The surface that the binder covers on this target, a MarR family winged helix-turn-helix transcriptional regulator from Actinomycetes, is mostly helical and extends into a loop rich in serine and glutamate. The binder is a nanobody, numbered sequentially along its chain. All structures and changes in binding described here are computed, not measured in the laboratory.

Target sequence: MPLDPVDALVQLSFVVQRAIATAGAAHDLSVVQVRMLGILRDREPGMLELGVHLGLDKSSVTGLVSRAEKRGLVRRSASPHDGRVVLVSLTAAGREVTERGEAEIRDRVFALTEHLTARQRAELTMLVGTIVGDESESGEREESGEREESGEREESGEREESGEREA

Starting nanobody: QVKLQESGGGLVQPGESLTLSCAVSVRSSSNILLGWYRQAPGKQREMVASINGEGDTIYLDSVKGRFTVSRDNTKNTVKLQMNSLKPEDTAIYYCNALIFGLFYSENYWGQGTQVTVSS

Backbone model:
């Protein structure tokens, strides 16, 4: 039987997740740490906002941030716009680690596509973009505050165990 | 901040043409996919045409050969040229920007512009 689209997507997800985990481990990072650092590369979110993006409850995100702070990868600061908000940002060391880890992830994942042409890669990317865009909109697309939904998509569930062991 | 502002919709006769335009206020410092979706009454929203930063495009099969998406990075606009319009093209057309990172995606929509092709 030929591989149908559902099987293909599920199998691809496993292969991609393994590549991410392998790259993270090479830099002594768990998958959830890789995700957090990747978010922080382009943003300085508040602590609660970061938890929403990661799908973690308050204590789990606080633990994750504290462990990264002890490693010198992130820092906390007060928001200039609201002193009650604690912002999280990368240190110089954290940025270096993040950029190296992302480069390795990009290399490993790109290699999975090495037998595709540039045109096929572009088509794959655009099809995936359609799927990812629609997923963020499930259930409430009709003109109701669509801009905030992008932050909710990174939630895959609460992962309490990720806060206990650091590589 | 990202803002998308569509223009160019209206009422036309079958066989006529329209050009939709979308002003996009986003930096292209990351991977971005721009495009047009449409939603007819009682139907789910569907991708009509998309274009990436390199100019590669994809189209809904039913509009291939009739619609052309293009992008002007100098003016930060994306356009949809719609030729040979048919009554089944009647829908609200939405401009869309999807910004990818490895660990996040951000999806932005315009408010929509009505295209009506009389029967």
């Amino acid at each position: 039987m030929p591989l149908d689209p559902v099987d293909a997507l599920v199998q691809l997800s496993f292969v991609v997740q393994r590549a991410i985990a392998t790259a993270g481990a090479a830099h002594d990072l768990s998958v959830v740490q890789v995700r957090m650092l990747g978010i922080l590369r382009d943003r300085e979110p508040g602590m609660l906002e970061l938890g929403v993006h990661l799908g973690l409850d308050k204590s789990s995100v606080t633990g994750l941030v504290s462990r990264a702070e002890k490693r010198g990868l992130v820092r906390r600061s007060a928001s200039p716009h609201d002193g009650r908000v604690v912002l999280v940002s990368l240190t110089a060391a954290g940025r270096e680690v993040t950029e190296r880890g992302e480069a390795e992830i990009r290399d490993r994942v790109f290699a999975l596509t090495e037998h595709l042409t540039a045109r096929q890669r572009a088509e794959l990317t655009m099809l995936v973009g359609t799927i990812v865009g629609d997923e963020s909109e499930s259930g409430e697309r009709e003109e109701s505050g669509e801009r905030e939904e992008s932050g909710e998509r990174e939630e895959s569930g609460e992962r309490e165990e990720s806060g206990e062991r650091e590589a | 901040q990202v803002k998308l502002q569509e223009s160019g919709g209206g009422l036309v006769q079958p066989g006529e043409s329209l050009t939709l335009s979308c002003a996009v206020s986003v930096r292209s410092s990351s991977n971005i996919l721009l495009g047009w979706y449409r939603q007819a009454p009682g139907k789910q929203r569907e991708m009509v045409a998309s274009i990436n930063g390199e100019g590669d495009t994809i189209y809904l099969d039913s509009v291939k050969g009739r619609f052309t998406v293009s992008r002007d990075n100098t003016k930060n606009t994306v356009k949809l040229q719609m030729n040979s319009l048919k009554p089944e093209d009647t829908a609200i057309y939405y401009c869309n920007a999807l910004i990818f990172g490895l660990f996040y995606s951000e999806n932005y929509w315009g408010q929509g512009t009505q295209v009506t092709v009389s029967s």

Initially, the nanobody's CDR1 and CDR2 face the target helix bearing Ala122, Met126 and Gly129, while CDR3 reaches across to target Val34 and Ile105. Each step mutates the working design, the best nanobody so far, and is compared with it.

The first step is Asn52→Ser + Ile58→Leu, both in CDR2, where Asn52 grazes target Ala122 and Met126, and Ile58 rests on Met126. Built from the starting nanobody, this variant is predicted to be the stronger binder and becomes the working design. The pose shifts, Ser52 only brushes Met126, and Leu58 reaches target Leu127 as well as Met126. Leucine may fit this hydrophobic patch better, although either mutation could be responsible.

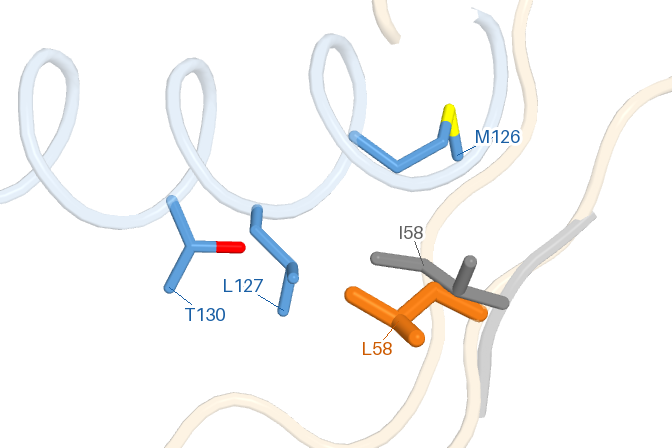
Ile58→Leu beside target Met126, Leu127 and Thr130, with the old side chain gray, the new one orange and target residues blue. Here and below, any dashes link polar atoms that lie close in one sampled model; some don't hold up in repeat predictions, and the text doesn't count them.

Next comes Leu33→Ser + Ser50→Phe + Phe100→Thr. Leu33 of CDR1 lies against target Met126 and Gly129, Ser50 of CDR2 skims Met126, and Phe100 of CDR3 covers Gly129. Once these mutations are introduced, the nanobody becomes a much weaker binder in the prediction. In a different pose, Phe50 meets target Ala122, Thr125 and Met126, but Ser33 only grazes Thr125 and Thr100 has no lasting contact. The added ring apparently cannot replace two hydrophobic side chains on the helix.

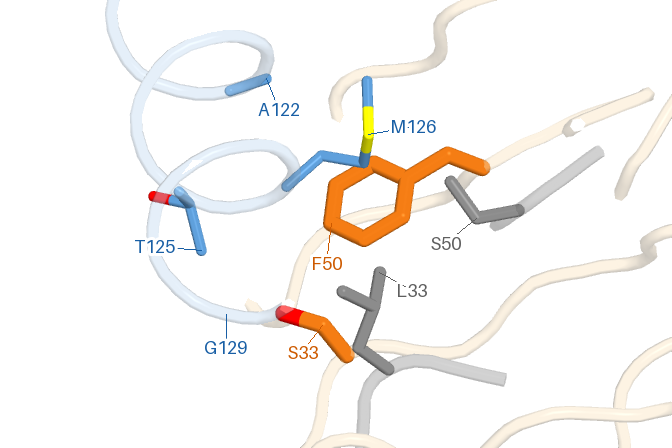
Ser50→Phe and Leu33→Ser with target Ala122, Thr125, Met126 and Gly129.

Leu33→Lys + Phe103→Asp alters the same CDR1 leucine and a CDR3 ring that contacts target Val34, Arg35, Glu102 and Ile105. Predicted binding strength is far lower than for the working design. The variant cannot be placed reliably, so its contacts are unknown. Burying charges against largely nonpolar surfaces is probably costly, and Asp103 might also be repelled by target Glu102.

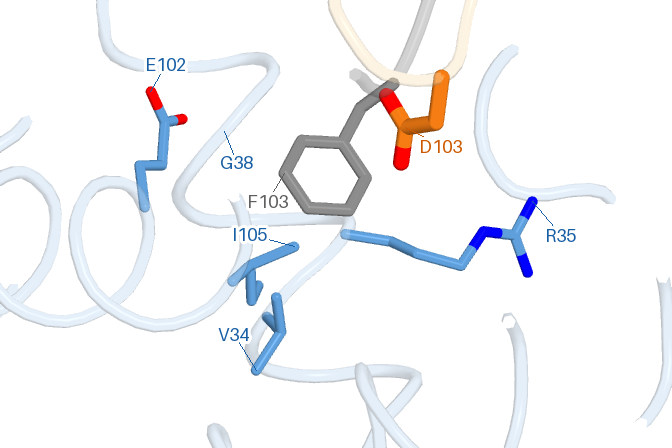
Phe103→Asp, laid onto the earlier pose, with target Val34, Arg35, Gly38, Glu102 and Ile105.

Phe100→Asp + Leu102→Glu stays within CDR3, where Phe100 covers target Gly129 and Leu102 nestles among target Glu102, Ile105 and Arg106. Built from the working design, this variant is expected to be by far the weaker binder. Again no dependable pose emerges. The likely cost is the exchange of hydrophobic packing for carboxylates, which give up water reluctantly.

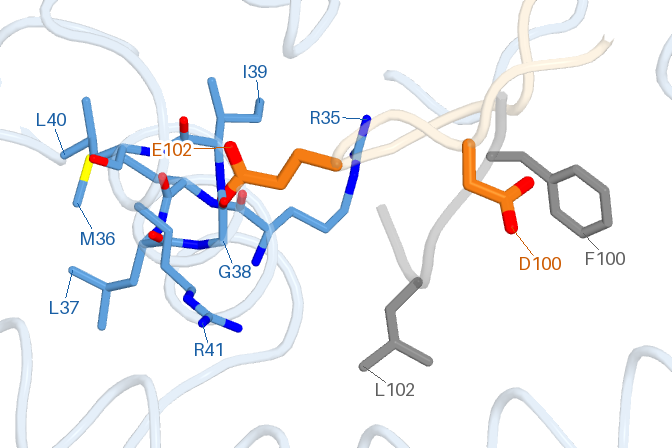
Phe100→Asp and Leu102→Glu, laid onto the earlier pose, with target Arg35 through Arg41.

Leu33→Phe + Tyr108→Arg enlarges the side chain over target Met126 and Gly129 and replaces a CDR3 tyrosine that has no regular target contact. With both in place, the modelled nanobody becomes a weaker binder. Phe33 keeps the leucine's partners and adds target Thr125, while Arg108 stays clear of the target. These contacts do not explain the decline.

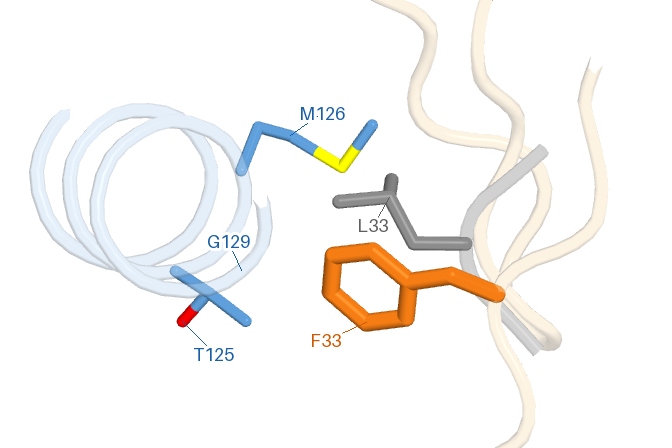
Leu33→Phe with target Thr125, Met126 and Gly129.

In Ser50→Asp + Asp56→Tyr + Ser105→Tyr, the two serines lightly touch target Met126 and Val132, respectively, and Asp56 of CDR2 leans on target Ala122. Computed binding strength seems level with the working design, which is retained. In a shifted pose, Asp50 meets Met126, Tyr56 spreads over target Ala118, Arg119 and Ala122, and Tyr105 still only brushes Val132. Nanobody Leu33 loses target Gly129, so gains and losses may cancel.

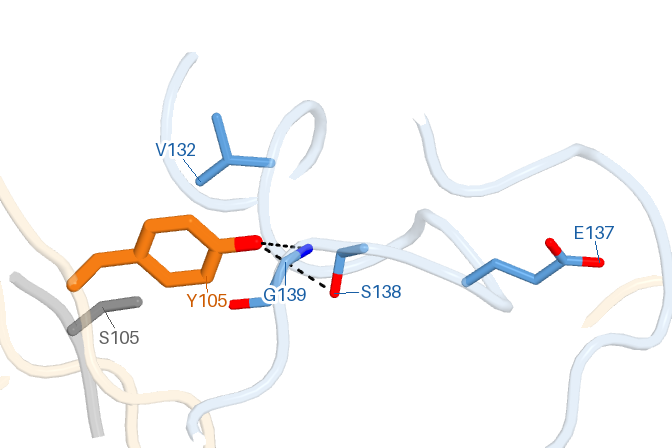
Ser105→Tyr with target Val132, Glu137, Ser138 and Gly139.

Phe100→Ser + Asn107→Gln changes the ring over target Gly129 and a CDR3 asparagine that hydrogen-bonds to the backbone of target Gly133. Made from the working design, the variant is predicted to be much the weaker binder. The pose moves and Ser100 makes no sustained contact, while Gln107 stays against Gly133 but bonds to target Glu137 instead. Loss of hydrophobic cover at position 100 is a plausible cause, though it is not isolated.

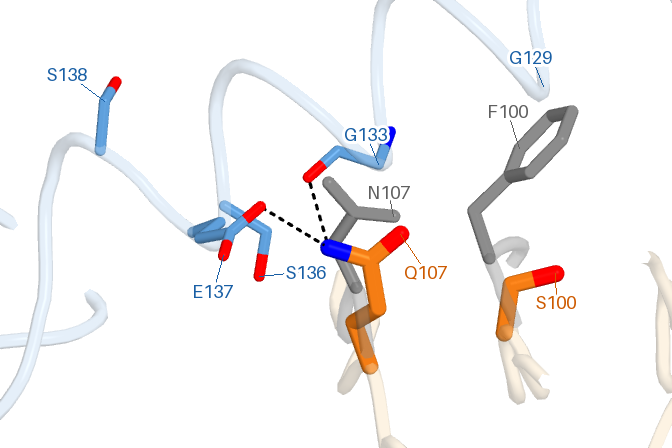
Asn107→Gln and Phe100→Ser with target Gly129, Gly133, Ser136, Glu137 and Ser138.

Leu33→Ile + Asn107→Ser revisits the leucine on target Met126 and Gly129 and the asparagine bonded to target Gly133. Once these are introduced, the nanobody becomes a tighter binder in the model, and both are carried forward. Ile33 retains Met126, while Ser107 merely skirts Gly133 and target Ser136. These sparser contacts do not account for the gain, but the pose shifts and nanobody Phe100 now lies more broadly along the helix, which may help.

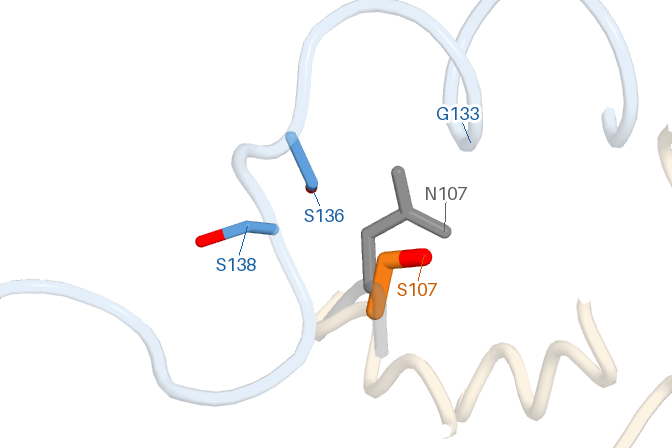
Asn107→Ser with target Gly133, Ser136 and Ser138.

Phe100→Tyr + Phe103→Arg replaces both CDR3 phenylalanines. Phe100 now spans target Thr125, Val128, Gly129 and Val132, and Phe103 sits among target Val34, Gly38, Glu102 and Ile105. Predicted binding strength falls far below that of the working design. In a shifted pose, Tyr100 keeps most of its packing and hydrogen-bonds to the Thr125 backbone. Arg103 forms a salt bridge with target Asp42, but leaves Val34 and Ile105 and approaches the like charge of target Arg41. The new polar bonds probably fail to repay the vacated hydrophobic site.

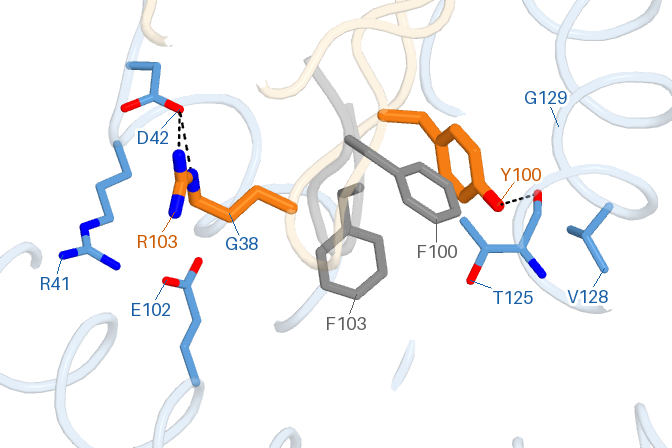
Phe103→Arg and Phe100→Tyr with target Gly38, Arg41, Asp42, Glu102, Thr125, Val128 and Gly129.

Phe100→Leu + Ser107→Asn acts on the same helix-spanning ring and on the serine at the edge of target Gly133 and Ser136. Built from the working design, the variant is computed to be neither stronger nor weaker, and is not adopted. The pose adjusts, Leu100 contacts only target Val132, and Asn107 regains the Gly133 backbone bond. Position 100 therefore seems not to require an aromatic ring, although the restored bond could mask a small loss.

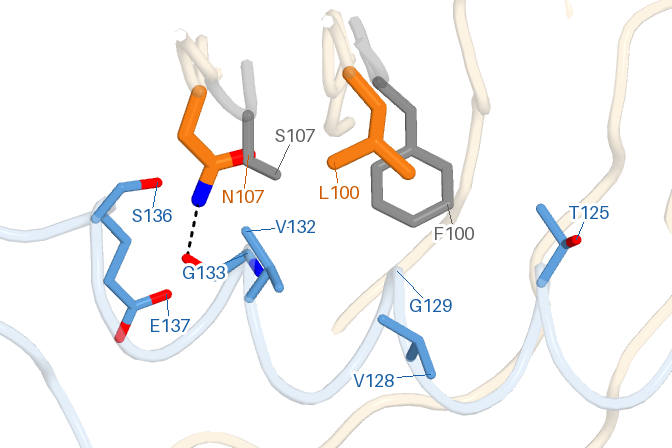
Ser107→Asn and Phe100→Leu with target Thr125, Val128, Gly129, Val132, Gly133, Ser136 and Glu137.

Ser50→Gly + Leu58→Ser shrinks two CDR2 residues, the serine skimming target Met126 and the leucine covering Met126 and Leu127. With these mutations, the nanobody is expected to become a weaker binder. Gly50 still grazes Met126, but Ser58 no longer reaches Leu127. As the pose shifts, nanobody Met47, Asp56 and Phe100 lose target Thr130, Met126 and Thr125, respectively. This suggests that the leucine helps seat the nanobody on the helix.

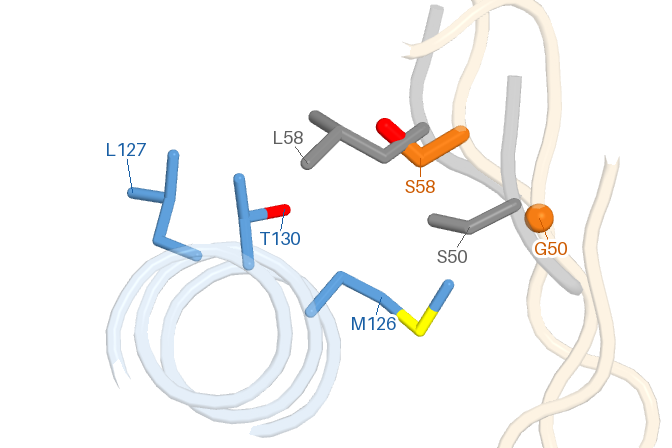
Leu58→Ser and Ser50→Gly with target Met126, Leu127 and Thr130.

Asp56→Asn + Leu58→Pro changes that leucine together with the aspartate resting on target Ala122 and Met126. Modelled binding strength is far lower than for the working design. No trustworthy arrangement of the complex is found. Proline lacks both leucine's reach and a backbone amide hydrogen, so it may disrupt the packing and the local strand, although Asn56 could contribute.

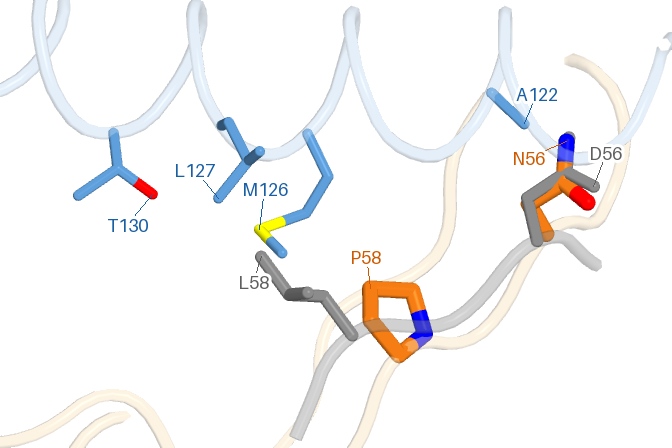
Leu58→Pro and Asp56→Asn with target Ala122, Met126, Leu127 and Thr130.

The next step is Ile32→Leu + Phe100→Leu + Phe103→Leu. Ile32 of CDR1 has no persistent target contact, Phe100 runs from target Thr125 to Val132, and Phe103 occupies the site of target Val34, Gly38, Glu102 and Ile105. Derived from the working design, this variant is predicted to be the stronger binder and takes its place. Leu32 remains off the target, Leu100 touches Val132, and Leu103 keeps all of the ring's partners. The pose shifts, parting nanobody Asp56 from target Ala122. Smaller hydrophobic side chains may let CDR3 settle better, but no single mutation can be credited.

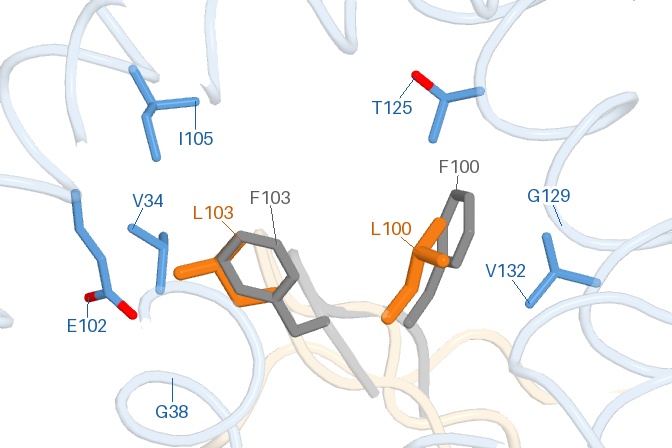
Phe103→Leu and Phe100→Leu with target Val34, Gly38, Glu102, Ile105, Thr125, Gly129 and Val132.

Leu100→Asn + Ser105→Asp + Ser107→Gly involves the leucine on target Val132 and two serines that now make hydrogen bonds, Ser105 to target Ser136 and Ser107 to the backbones of target Gly133 and Ser136. Once the mutations are made, the nanobody becomes a far weaker binder by prediction. Its placement is too uncertain to assign contacts. Plausibly, Asn100 sacrifices nonpolar packing, Asp105 brings negative charge near an acidic loop, and Gly107 loosens CDR3.

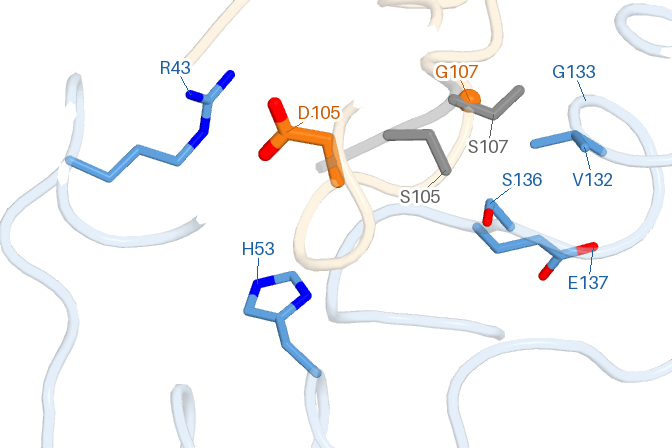
Ser107→Gly and Ser105→Asp, laid onto the earlier pose, with target Arg43, His53, Val132, Gly133, Ser136 and Glu137.

Ser52→Lys + Leu102→Ile replaces a serine now lying against target Met126 and the leucine among target Glu102, Ile105 and Arg106. Expected binding strength is much lower than for the working design. Yet Ile102 keeps the same partners, and Lys52 touches target Thr125 and Met126, so the contacts offer no clear explanation. A charge beside methionine or the altered branching at position 102 could be at fault.

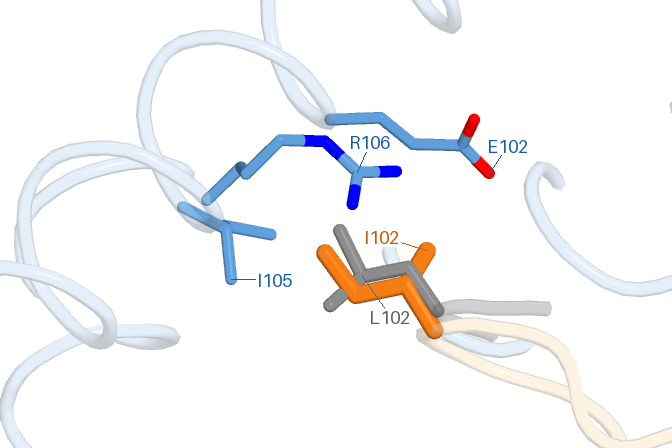
Leu102→Ile with target Glu102, Ile105 and Arg106.

Asp56→Glu + Leu102→Lys lengthens the acid on target Met126 and changes the same CDR3 leucine. Built from the working design, the variant is computed to be much the weaker binder. Glu56 adds target Ala122, and nanobody Leu98 gains target Val132. Lys102 forms a salt bridge with target Glu102, but gives up target Ile105 and Arg106 and nears positively charged target Arg41. Nanobody Leu103 also loses target Gly38, Glu102 and Ile105, so the salt bridge appears to come at the expense of both leucines' packing.

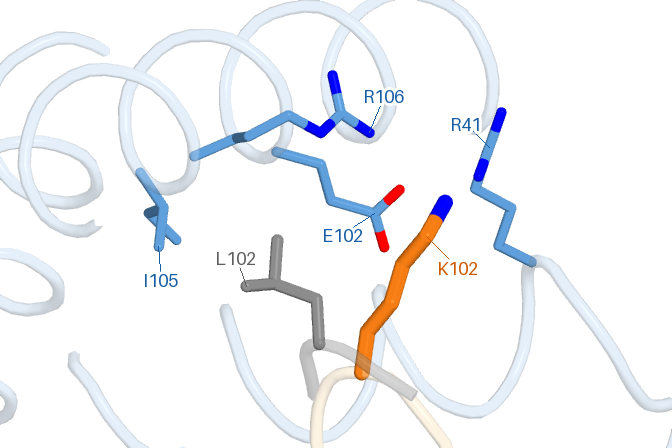
Leu102→Lys with target Arg41, Glu102, Ile105 and Arg106.

The best design overall carries Ile32→Leu + Leu33→Ile + Asn52→Ser + Ile58→Leu + Phe100→Leu + Phe103→Leu + Asn107→Ser. It is predicted to bind far more strongly than the starting nanobody, with a confidently modelled interface.

Final nanobody: QVKLQESGGGLVQPGESLTLSCAVSVRSSSNLILGWYRQAPGKQREMVASISGEGDTLYLDSVKGRFTVSRDNTKNTVKLQMNSLKPEDTAIYYCNALILGLLYSESYWGQGTQVTVSS

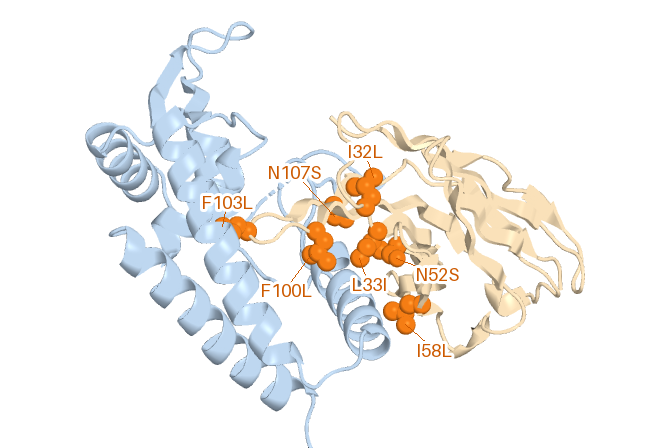
The whole final complex, with the target pale blue, the nanobody pale orange and side chains that differ from the start as orange spheres.

Against this target, the predictions favor medium-sized hydrophobic side chains on two patches. Along the helix from target Met126 to Gly133, nanobody Ile33 and Leu58 cover Met126, Leu58 extends to Leu127, Leu98 lies over the glycines, and Leu100 meets Val132. Around target Val34 and Ile105, the favored residues are nanobody Leu102 and Leu103. Phenylalanine also serves at positions 100 and 103, whereas every variant that replaces Leu102 fares much worse.

At the rim, the models favor polar partners. Nanobody Ser105 and Ser107 hydrogen-bond to target Ser136 and Gly133, with asparagine also tolerated at 107. Two unmutated nanobody residues add to these: Tyr104 bonds to target Arg43, and framework Arg45 pairs with target Asp134 and Glu137.

Since the mutations always come in combination, the cautions rest on recurring patterns. The predictions disfavor charged or small polar residues at nanobody positions 33 and 100, charges at 102 and 103 even when a salt bridge forms, and serine or proline at 58. They favor well-fitted hydrophobic packing over added bulk or extra polar bonds gained at its expense.